# Reading a nanobody interface with Immunity protein 35

How does a binder grip a surface that mixes acidic, basic, polar and oily groups, many of them on loops? That is the problem posed by this site on Immunity protein 35 from Flavobacteriales. Burying oily groups is generally favorable, but polar groups stripped of water need new partners.

Target sequence: MLTEQQVIEIAEKYVKKRSAKSKYDLVILDNEAIKKPYGIIFFYNTKKYNDTRNDDDNTLLGNAPFLLENKTGNIVVFGTSKSEEYYIQEYEAGRFTNILGLNSSLE

Starting nanobody: QVQLVESGGGLVQPGGSLRLSCVASGFTFSFSSFRAAGWFRQAPGKEREGLSLIAGDLDGTTSYSDSVKGRFTISRDNAKNTVYLQMNSLKPEDTAVYYCVARLKEGSRDKDYWGQGTQVTVSS

Structure prediction before any mutation:
């Protein structure tokens, strides 16, 4: 079982890797993470949007929230085409592994 | 009901050109909820790649990935509720399914709407 700090460190590495692949400075959004008994769901966007929270800065497309599982350290990528509540419900119901293709196509 | 429908894909020789169209319904690009539209592509076995976007602000700010900058141009026609991707100097590595995407503010959260995709094949 990973500690909360270990979960956060892995999540930050993931976002840093995505930032290096893009022209955007990407960060985990402050105060948006959702804590669950099985891990933490993180949201990310540009540093500019995180700093300003202006809707006009929220133009990054396809930046799917992701779950960091605390038992495995695995990253489960959600999507941006549904609410986070939808993806959480599907994950908790055990159905999320059955929709991997949708999440893969939307990442 | 928000929908995006891509068209204009097909087979083209290297060095050729194509123009993709993305017709939006269920919203207009003049809505205050509209944030941005853009184009992504995905080739088999590869990650989906963001290519270009056009922001919803009054200036219509555009941006491009390095892989397509100088060759591809995004534009929109608000009267036709359509976003375009003009693709010039096409190469075999541009072969992929191309997706239109739009971000709208819905309630407290933004949502991306994706089209079904249109195939572009660049081959001799």
């Amino acid at each position: 079982m990973l500690t909360e700090q270990q979960v956060i460190e892995i999540a930050e590495k993931y976002v840093k890797k995505r930032s290096a692949k893009s022209k955007y400075d990407l960060v985990i959004l402050d105060n948006e993470a959702i804590k669950k008994p099985y891990g933490i769901i993180f949201f990310y966007n540009t540093k500019k949007y995180n700093d300003t929270r202006n809707d006009d800065d929220n133009t990054l497309l396809g930046n799917a929230p992701f779950l960091l599982e605390n038992k495995t350290g695995n990253i489960v990528v959600f999507g941006t085409s549904k609410s986070e509540e939808y993806y959480i419900q599907e994950y908790e119901a055990g159905r999320f592994t059955n929709i991997l293709g949708l999440n893969s196509s939307l990442e | 009901q928000v929908q995006l429908v891509e068209s204009g894909g097909g087979l083209v020789q290297p060095g050729g050109s194509l123009r993709l169209s993305c017709v939006a319904s269920g919203f207009t690009f003049s809505f205050s909820s509209f944030r941005a539209a853009g184009w992504f592509r995905q080739a088999p076995g590869k990650e989906r790649e963001g290519l270009s976007l056009i922001a919803g602000d009054l200036d219509g700010t555009t941006s491009y990935s390095d892989s397509v900058k100088g060759r591809f141009t995004i534009s929109r026609d608000n009267a036709k509720n359509t976003v375009y991707l003009q693709m010039n100097s096409l190469k075999p590595e541009d072969t992929a399914v191309y997706y239109c995407v739009a971000r709208l503010k819905e309630g407290s959260r933004d949502k991306d709407y994706w089209g079904q995709g249109t195939q572009v094949t660049v081959s001799s």

Every structure and binding verdict here is a computed prediction, not a measurement. Numbering is sequential along each chain and follows no antibody scheme. Each mutation is made in the binder, on the running best, which at first is the starting nanobody.

## 1. Serine at 103

Is R to S at position 103 likely to hurt the interaction?

Prediction: Yes, it likely hurts it badly. In CDR3, R103 hydrogen-bonds to the target's N58, N63 and L60 backbone and rests against its L61. Serine is probably too short to reach these partners, and the mutant has no reliable modelled placement.

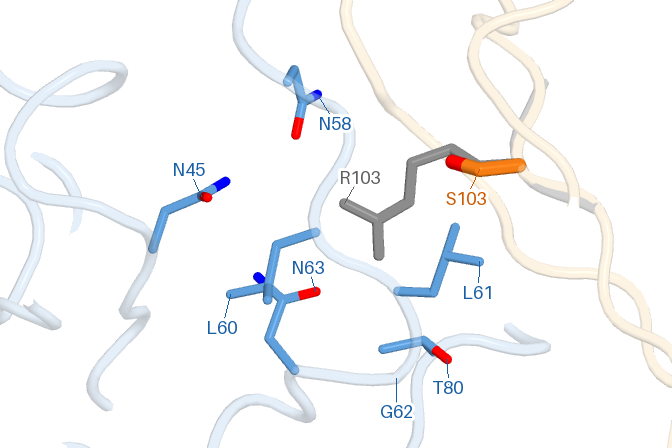
R to S at position 103, overlaid on the earlier pose, with the old side chain gray, the new one orange and target residues including N58, L60, L61 and N63 blue. In every panel, a dashed line is a polar contact in that particular model; the discussion ignores those that don't recur across predictions.

## 2. Histidine at 36

Does A to H at position 36 reduce affinity?

Prediction: Yes, expected affinity falls sharply. A36, in CDR1, sits against target T59. The mutant's position on the target is uncertain, perhaps because a ring cannot fit where a methyl group does.

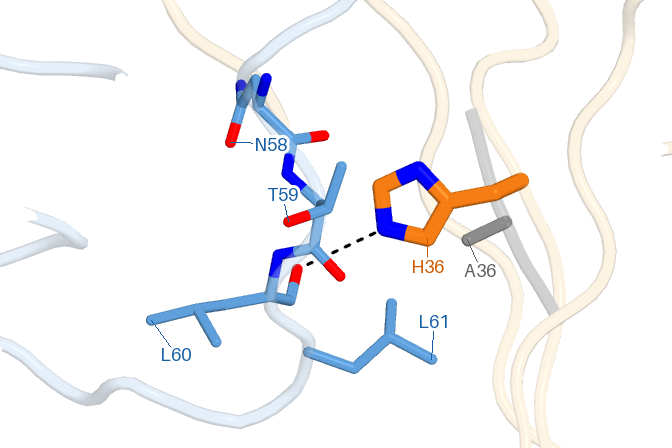
A to H at position 36, near target T59 and L61.

## 3. Leucine at 103

R to L at position 103: good or bad for binding?

Prediction: Bad; modelled binding drops steeply. No dependable complex emerges. Leucine could in principle touch target L61, but its side chain cannot replace arginine's hydrogen bonds.

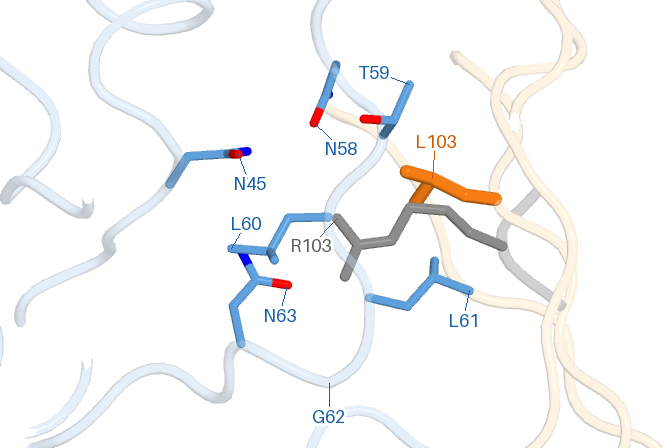
R to L at position 103, near target N58, L61 and N63.

## 4. Asparagine at 103

Does R to N at position 103 make the binder less effective?

Prediction: Yes, less effective, though the loss is smaller than with serine or leucine. An amide might preserve some of arginine's hydrogen bonding, but the placement is too uncertain to confirm this.

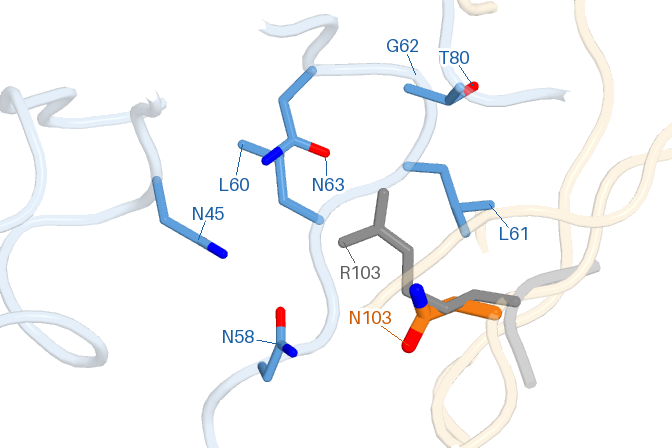
R to N at position 103, near target N58, L60 and N63.

## 5. Tyrosine at 36

Is the mutant with A to Y at position 36 predicted to bind more strongly?

Prediction: No, it appears to bind far more weakly. Like histidine, tyrosine yields no convincing complex, suggesting little room beside target T59.

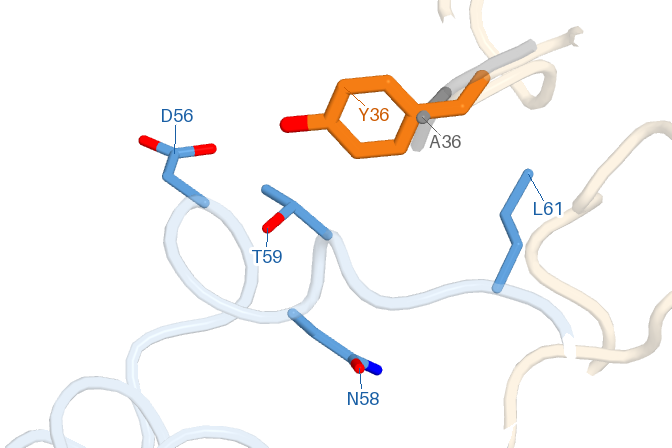
A to Y at position 36, near target D56, T59 and L61.

## 6. Serine at 112

Does D to S at position 112 undermine what the running best does well?

Prediction: Yes, severely. D112, in CDR3, hydrogen-bonds to the target's G62 backbone and holds target T80 through packing and hydrogen bonds, including a link between backbones. The mutant cannot be placed reliably; the shorter, neutral serine probably fails to support this network.

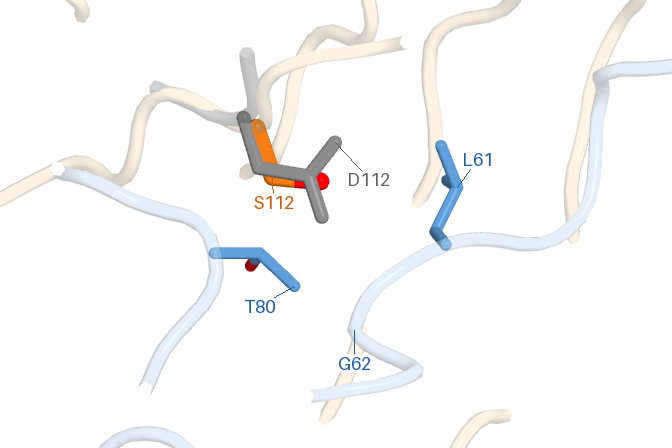
D to S at position 112, overlaid on the earlier pose, near target G62 and T80.

## 7. Histidine at 109

Is R to H at position 109 likely to hurt the interaction?

Prediction: No, it probably stays about the same. R109, in CDR3, forms salt bridges with target E32 and E84 and leans on target F43, while histidine makes no lasting contact. Those contacts apparently add little overall. The running best keeps arginine.

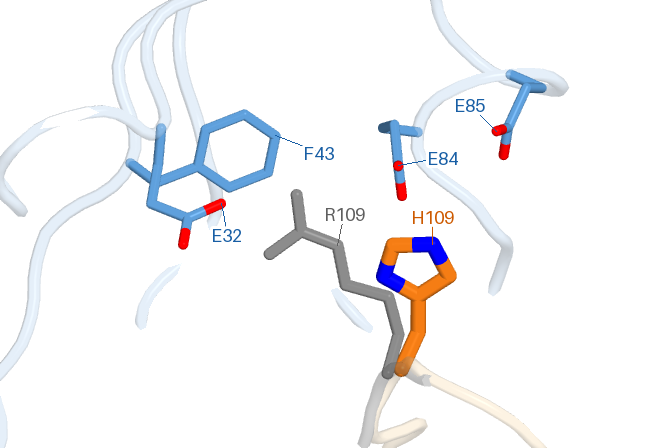
R to H at position 109, near target E32, F43 and E84.

## 8. Tyrosine at 111

Does K to Y at position 111 reduce affinity?

Prediction: No, it raises expected affinity greatly, and this mutant becomes the running best. K111, in CDR3, touches target S81 and hydrogen-bonds to its backbone. Tyrosine instead lies across target S81 and K82, and the binder shifts.

Binder R35 gains a salt bridge to target D56, and binder A36 and L53 meet target L61. Binder K105, R109 and D110 lose polar links to target D55, E84 and N58, respectively. The benefit may come from both the ring's broader packing and the new seating.

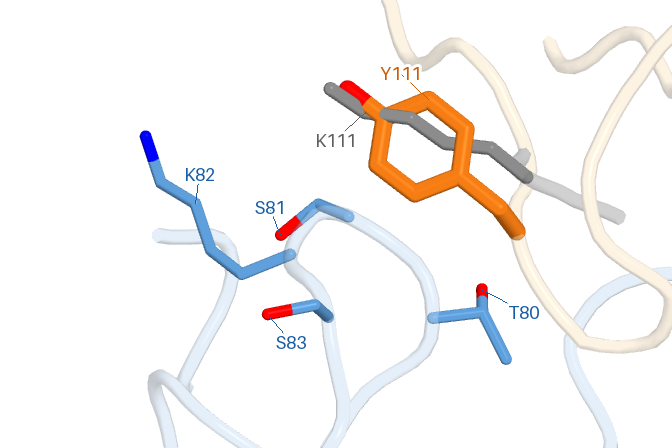
K to Y at position 111, near target S81 and K82.

## 9. Tyrosine at 110

D to Y at position 110: good or bad for binding?

Prediction: Good; computed affinity rises, and Y110 joins Y111 in the running best. The CDR3 aspartate rests against target F43, whereas tyrosine hydrogen-bonds to target D55 and covers target N58. Binder K105 also regains its salt bridge to D55. Replacing a negative charge with a long hydrogen-bond donor plausibly suits this acidic patch.

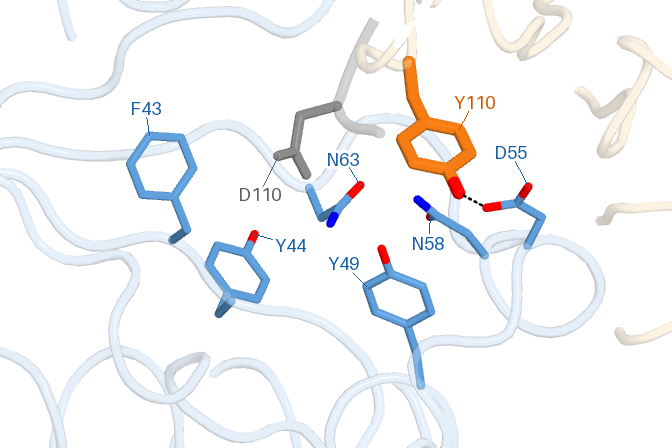
D to Y at position 110, near target F43, D55 and N58.

## 10. Leucine at 110

Does Y to L at position 110 make the binder less effective?

Prediction: Yes, far less effective. Leucine still touches target N58 but loses the hydrogen bond to target D55. Oily contact alone seems insufficient, although the roles of tyrosine's hydroxyl and ring cannot be separated here.

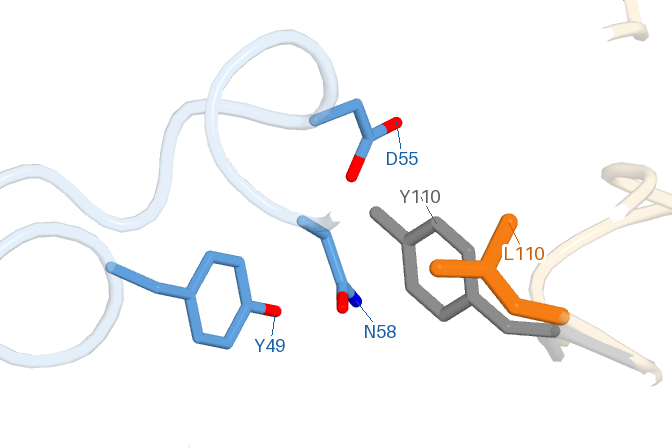
Y to L at position 110, near target Y49, D55 and N58.

## 11. Phenylalanine at 103

Is the mutant with R to F at position 103 predicted to bind more strongly?

Prediction: No, it appears much weaker. The model finds no trustworthy arrangement. As with leucine, hydrophobic bulk seems a poor substitute for hydrogen bonds to the target's N58, N63 and L60 backbone.

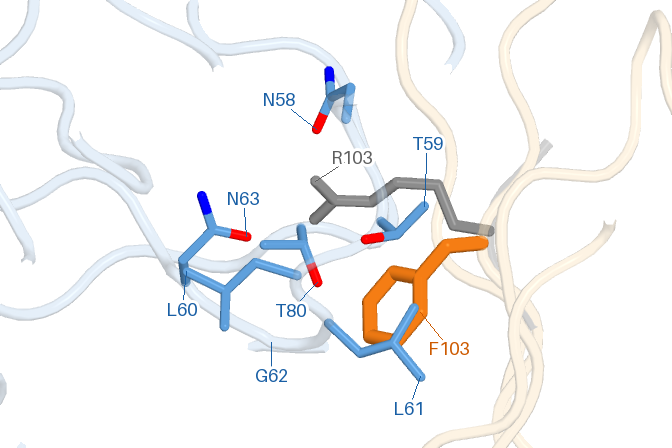
R to F at position 103, overlaid on the earlier pose, near target N58, L61 and N63.

## 12. Lysine at 103

Does R to K at position 103 undermine what the running best does well?

Prediction: Yes, modelled binding weakens. Lysine keeps the hydrogen bond to the target's L60 backbone and touches its N58 and L61, but the hydrogen bonds to N58 and N63 vanish. A new one from binder W114 to target T80 does not compensate. Arginine's branched tip probably matters beyond its charge.

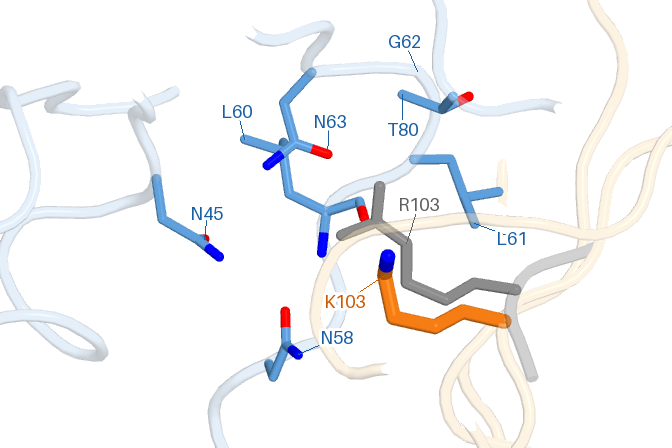
R to K at position 103, near target N58, L60 and N63.

## 13. Glutamine at 35

Is R to Q at position 35 likely to hurt the interaction?

Prediction: Yes, it likely does. R35, in CDR1, lies against target D55 and forms a salt bridge with target D56. Glutamine only grazes this patch, suggesting that positive charge and reach both help.

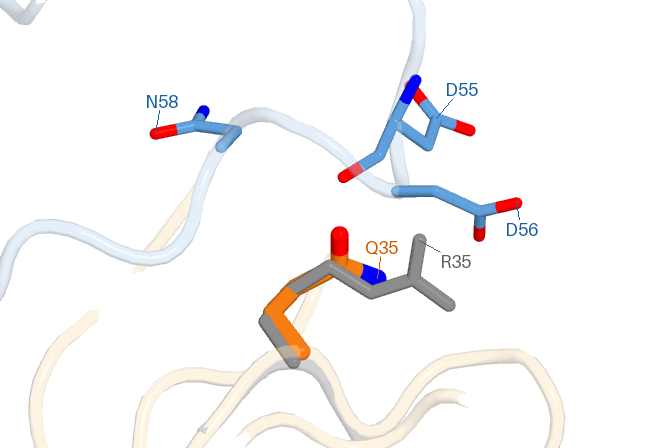
R to Q at position 35, near target D55, D56 and N58.

## 14. Arginine at 105

Does K to R at position 105 reduce affinity?

Prediction: No, expected affinity is essentially unchanged. Both side chains form a salt bridge from CDR3 to target D55, so either positive group seems adequate. Lysine stays.

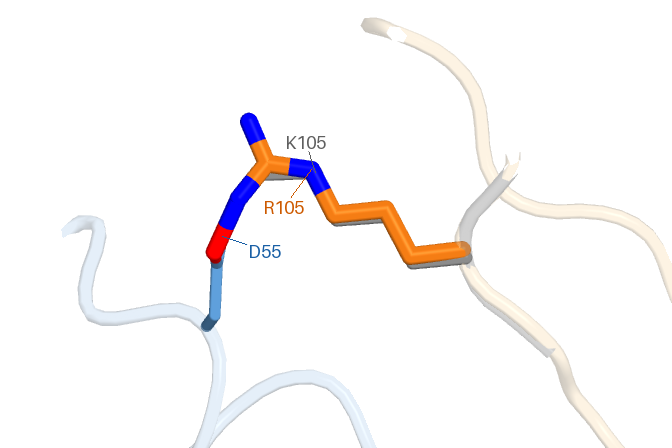
K to R at position 105, near target D55.

## 15. Histidine at 35

R to H at position 35: good or bad for binding?

Prediction: Bad; computed binding drops a long way. Histidine touches target D55 and hydrogen-bonds to its backbone but, like glutamine, lacks the salt bridge to target D56, a likely cost. The contacts do not explain why it fares worse than glutamine.

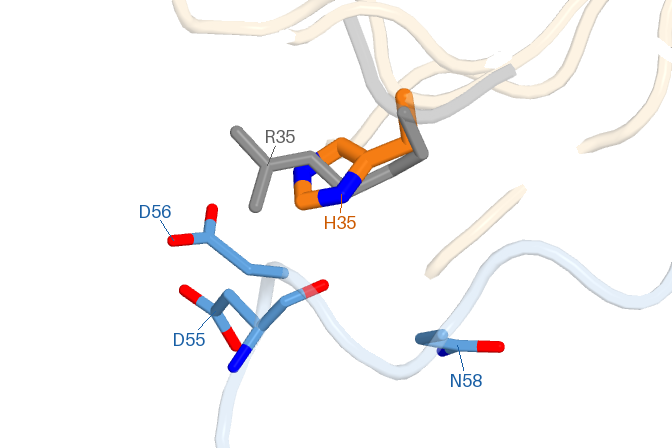
R to H at position 35, near target D55 and D56.

## 16. Glycine at 59

Does D to G at position 59 make the binder less effective?

Prediction: No, about equally effective. Neither residue at this CDR2 position keeps hold of the target, which probably explains the tolerance. Aspartate stays.

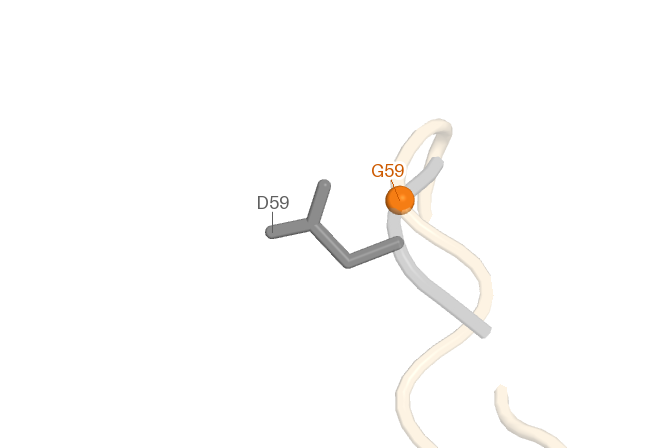
D to G at position 59, with no target residue close enough to draw.

## 17. Arginine at 38

Is the mutant with G to R at position 38 predicted to bind more strongly?

Prediction: No, it appears far weaker. G38, in CDR1, only brushes target L61. In the mutant, binder R38 and D112 press against that leucine, while binder F40 loses contact with it. A bulky, charged side chain seems to displace a better hydrophobic partner.

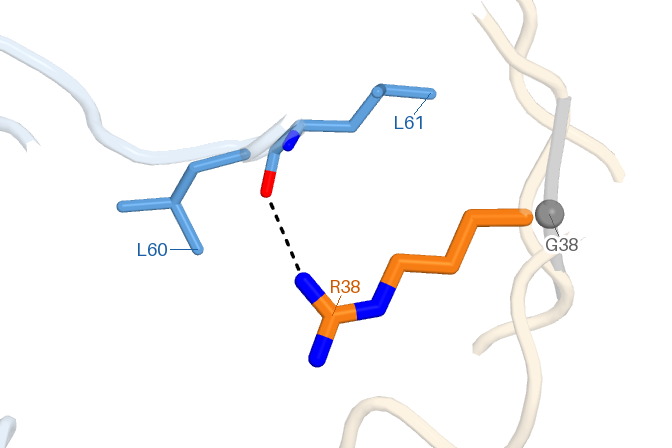
G to R at position 38, near target L60 and L61.

## 18. Asparagine at 57

Does D to N at position 57 undermine what the running best does well?

Prediction: No, it keeps pace. D57, in CDR2, has no persistent target contact, and asparagine merely skims target D56. Charge here seems unimportant, and the mutation is not carried forward.

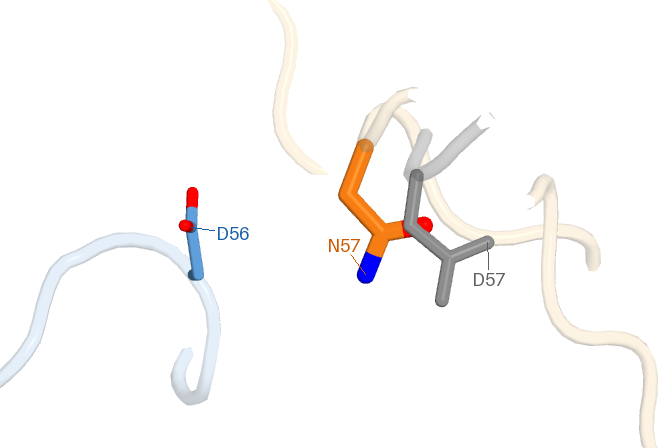
D to N at position 57, near target D56.

## 19. Tryptophan at 53

Is L to W at position 53 likely to hurt the interaction?

Prediction: Yes, it likely hurts it. L53, in CDR2, lightly touches target Y24, T59 and L61. Tryptophan packs against Y24 and hydrogen-bonds to it, so the contacts alone do not explain the loss.

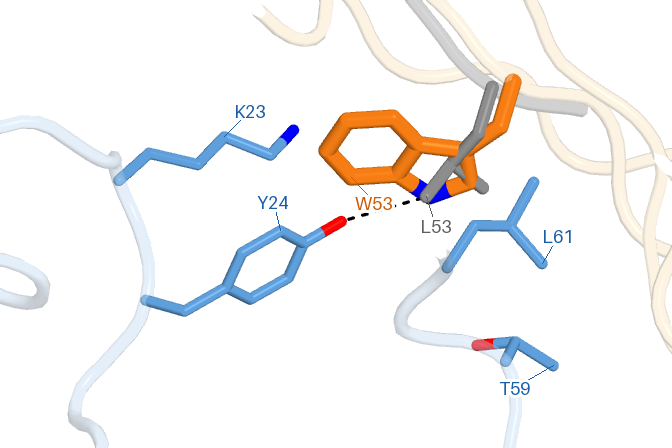
L to W at position 53, near target Y24, T59 and L61.

## What this target wants from a binder

The best design overall is mutant 9, carrying K to Y at position 111 and D to Y at position 110. It is predicted to bind far better than the start, with a confidently modelled interface.

Final sequence: QVQLVESGGGLVQPGGSLRLSCVASGFTFSFSSFRAAGWFRQAPGKEREGLSLIAGDLDGTTSYSDSVKGRFTISRDNAKNTVYLQMNSLKPEDTAVYYCVARLKEGSRYYDYWGQGTQVTVSS

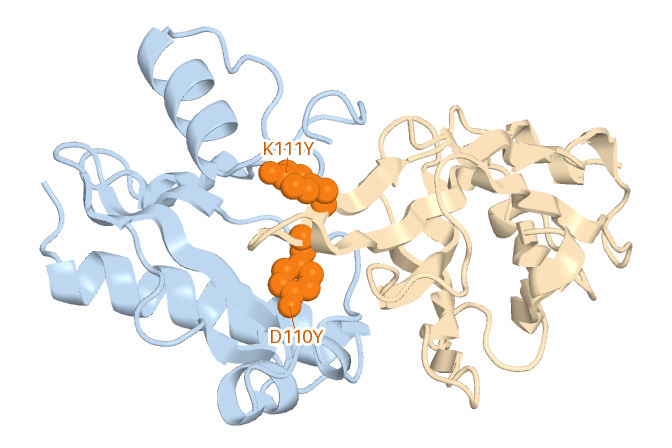
The final complex, with the target pale blue, the binder pale orange and the changed side chains, Y110 and Y111, as orange spheres.

The predictions favor a CDR3 anchored by hydrogen bonds, with arginine at 103 facing the target's N58 to N63 loop and aspartate at 112 facing its G62 and T80. They also favor tyrosine at 111 to lie against target K82, and tyrosine at 110 to reach target D55 and N58. The target's acidic D55 and D56 suit arginine at binder position 35 and either lysine or arginine at 105. Target L61 is met by binder F40 and V101, and small residues at binder positions 36 and 38 appear to leave room for that loop.

The predictions argue against bulk at binder positions 36 and 38, tryptophan at 53, loss of arginine at 35 or 103, serine at 112 and leucine at 110. Binder positions 57, 59 and 109 tolerate the substitutions tried, without predicted gain.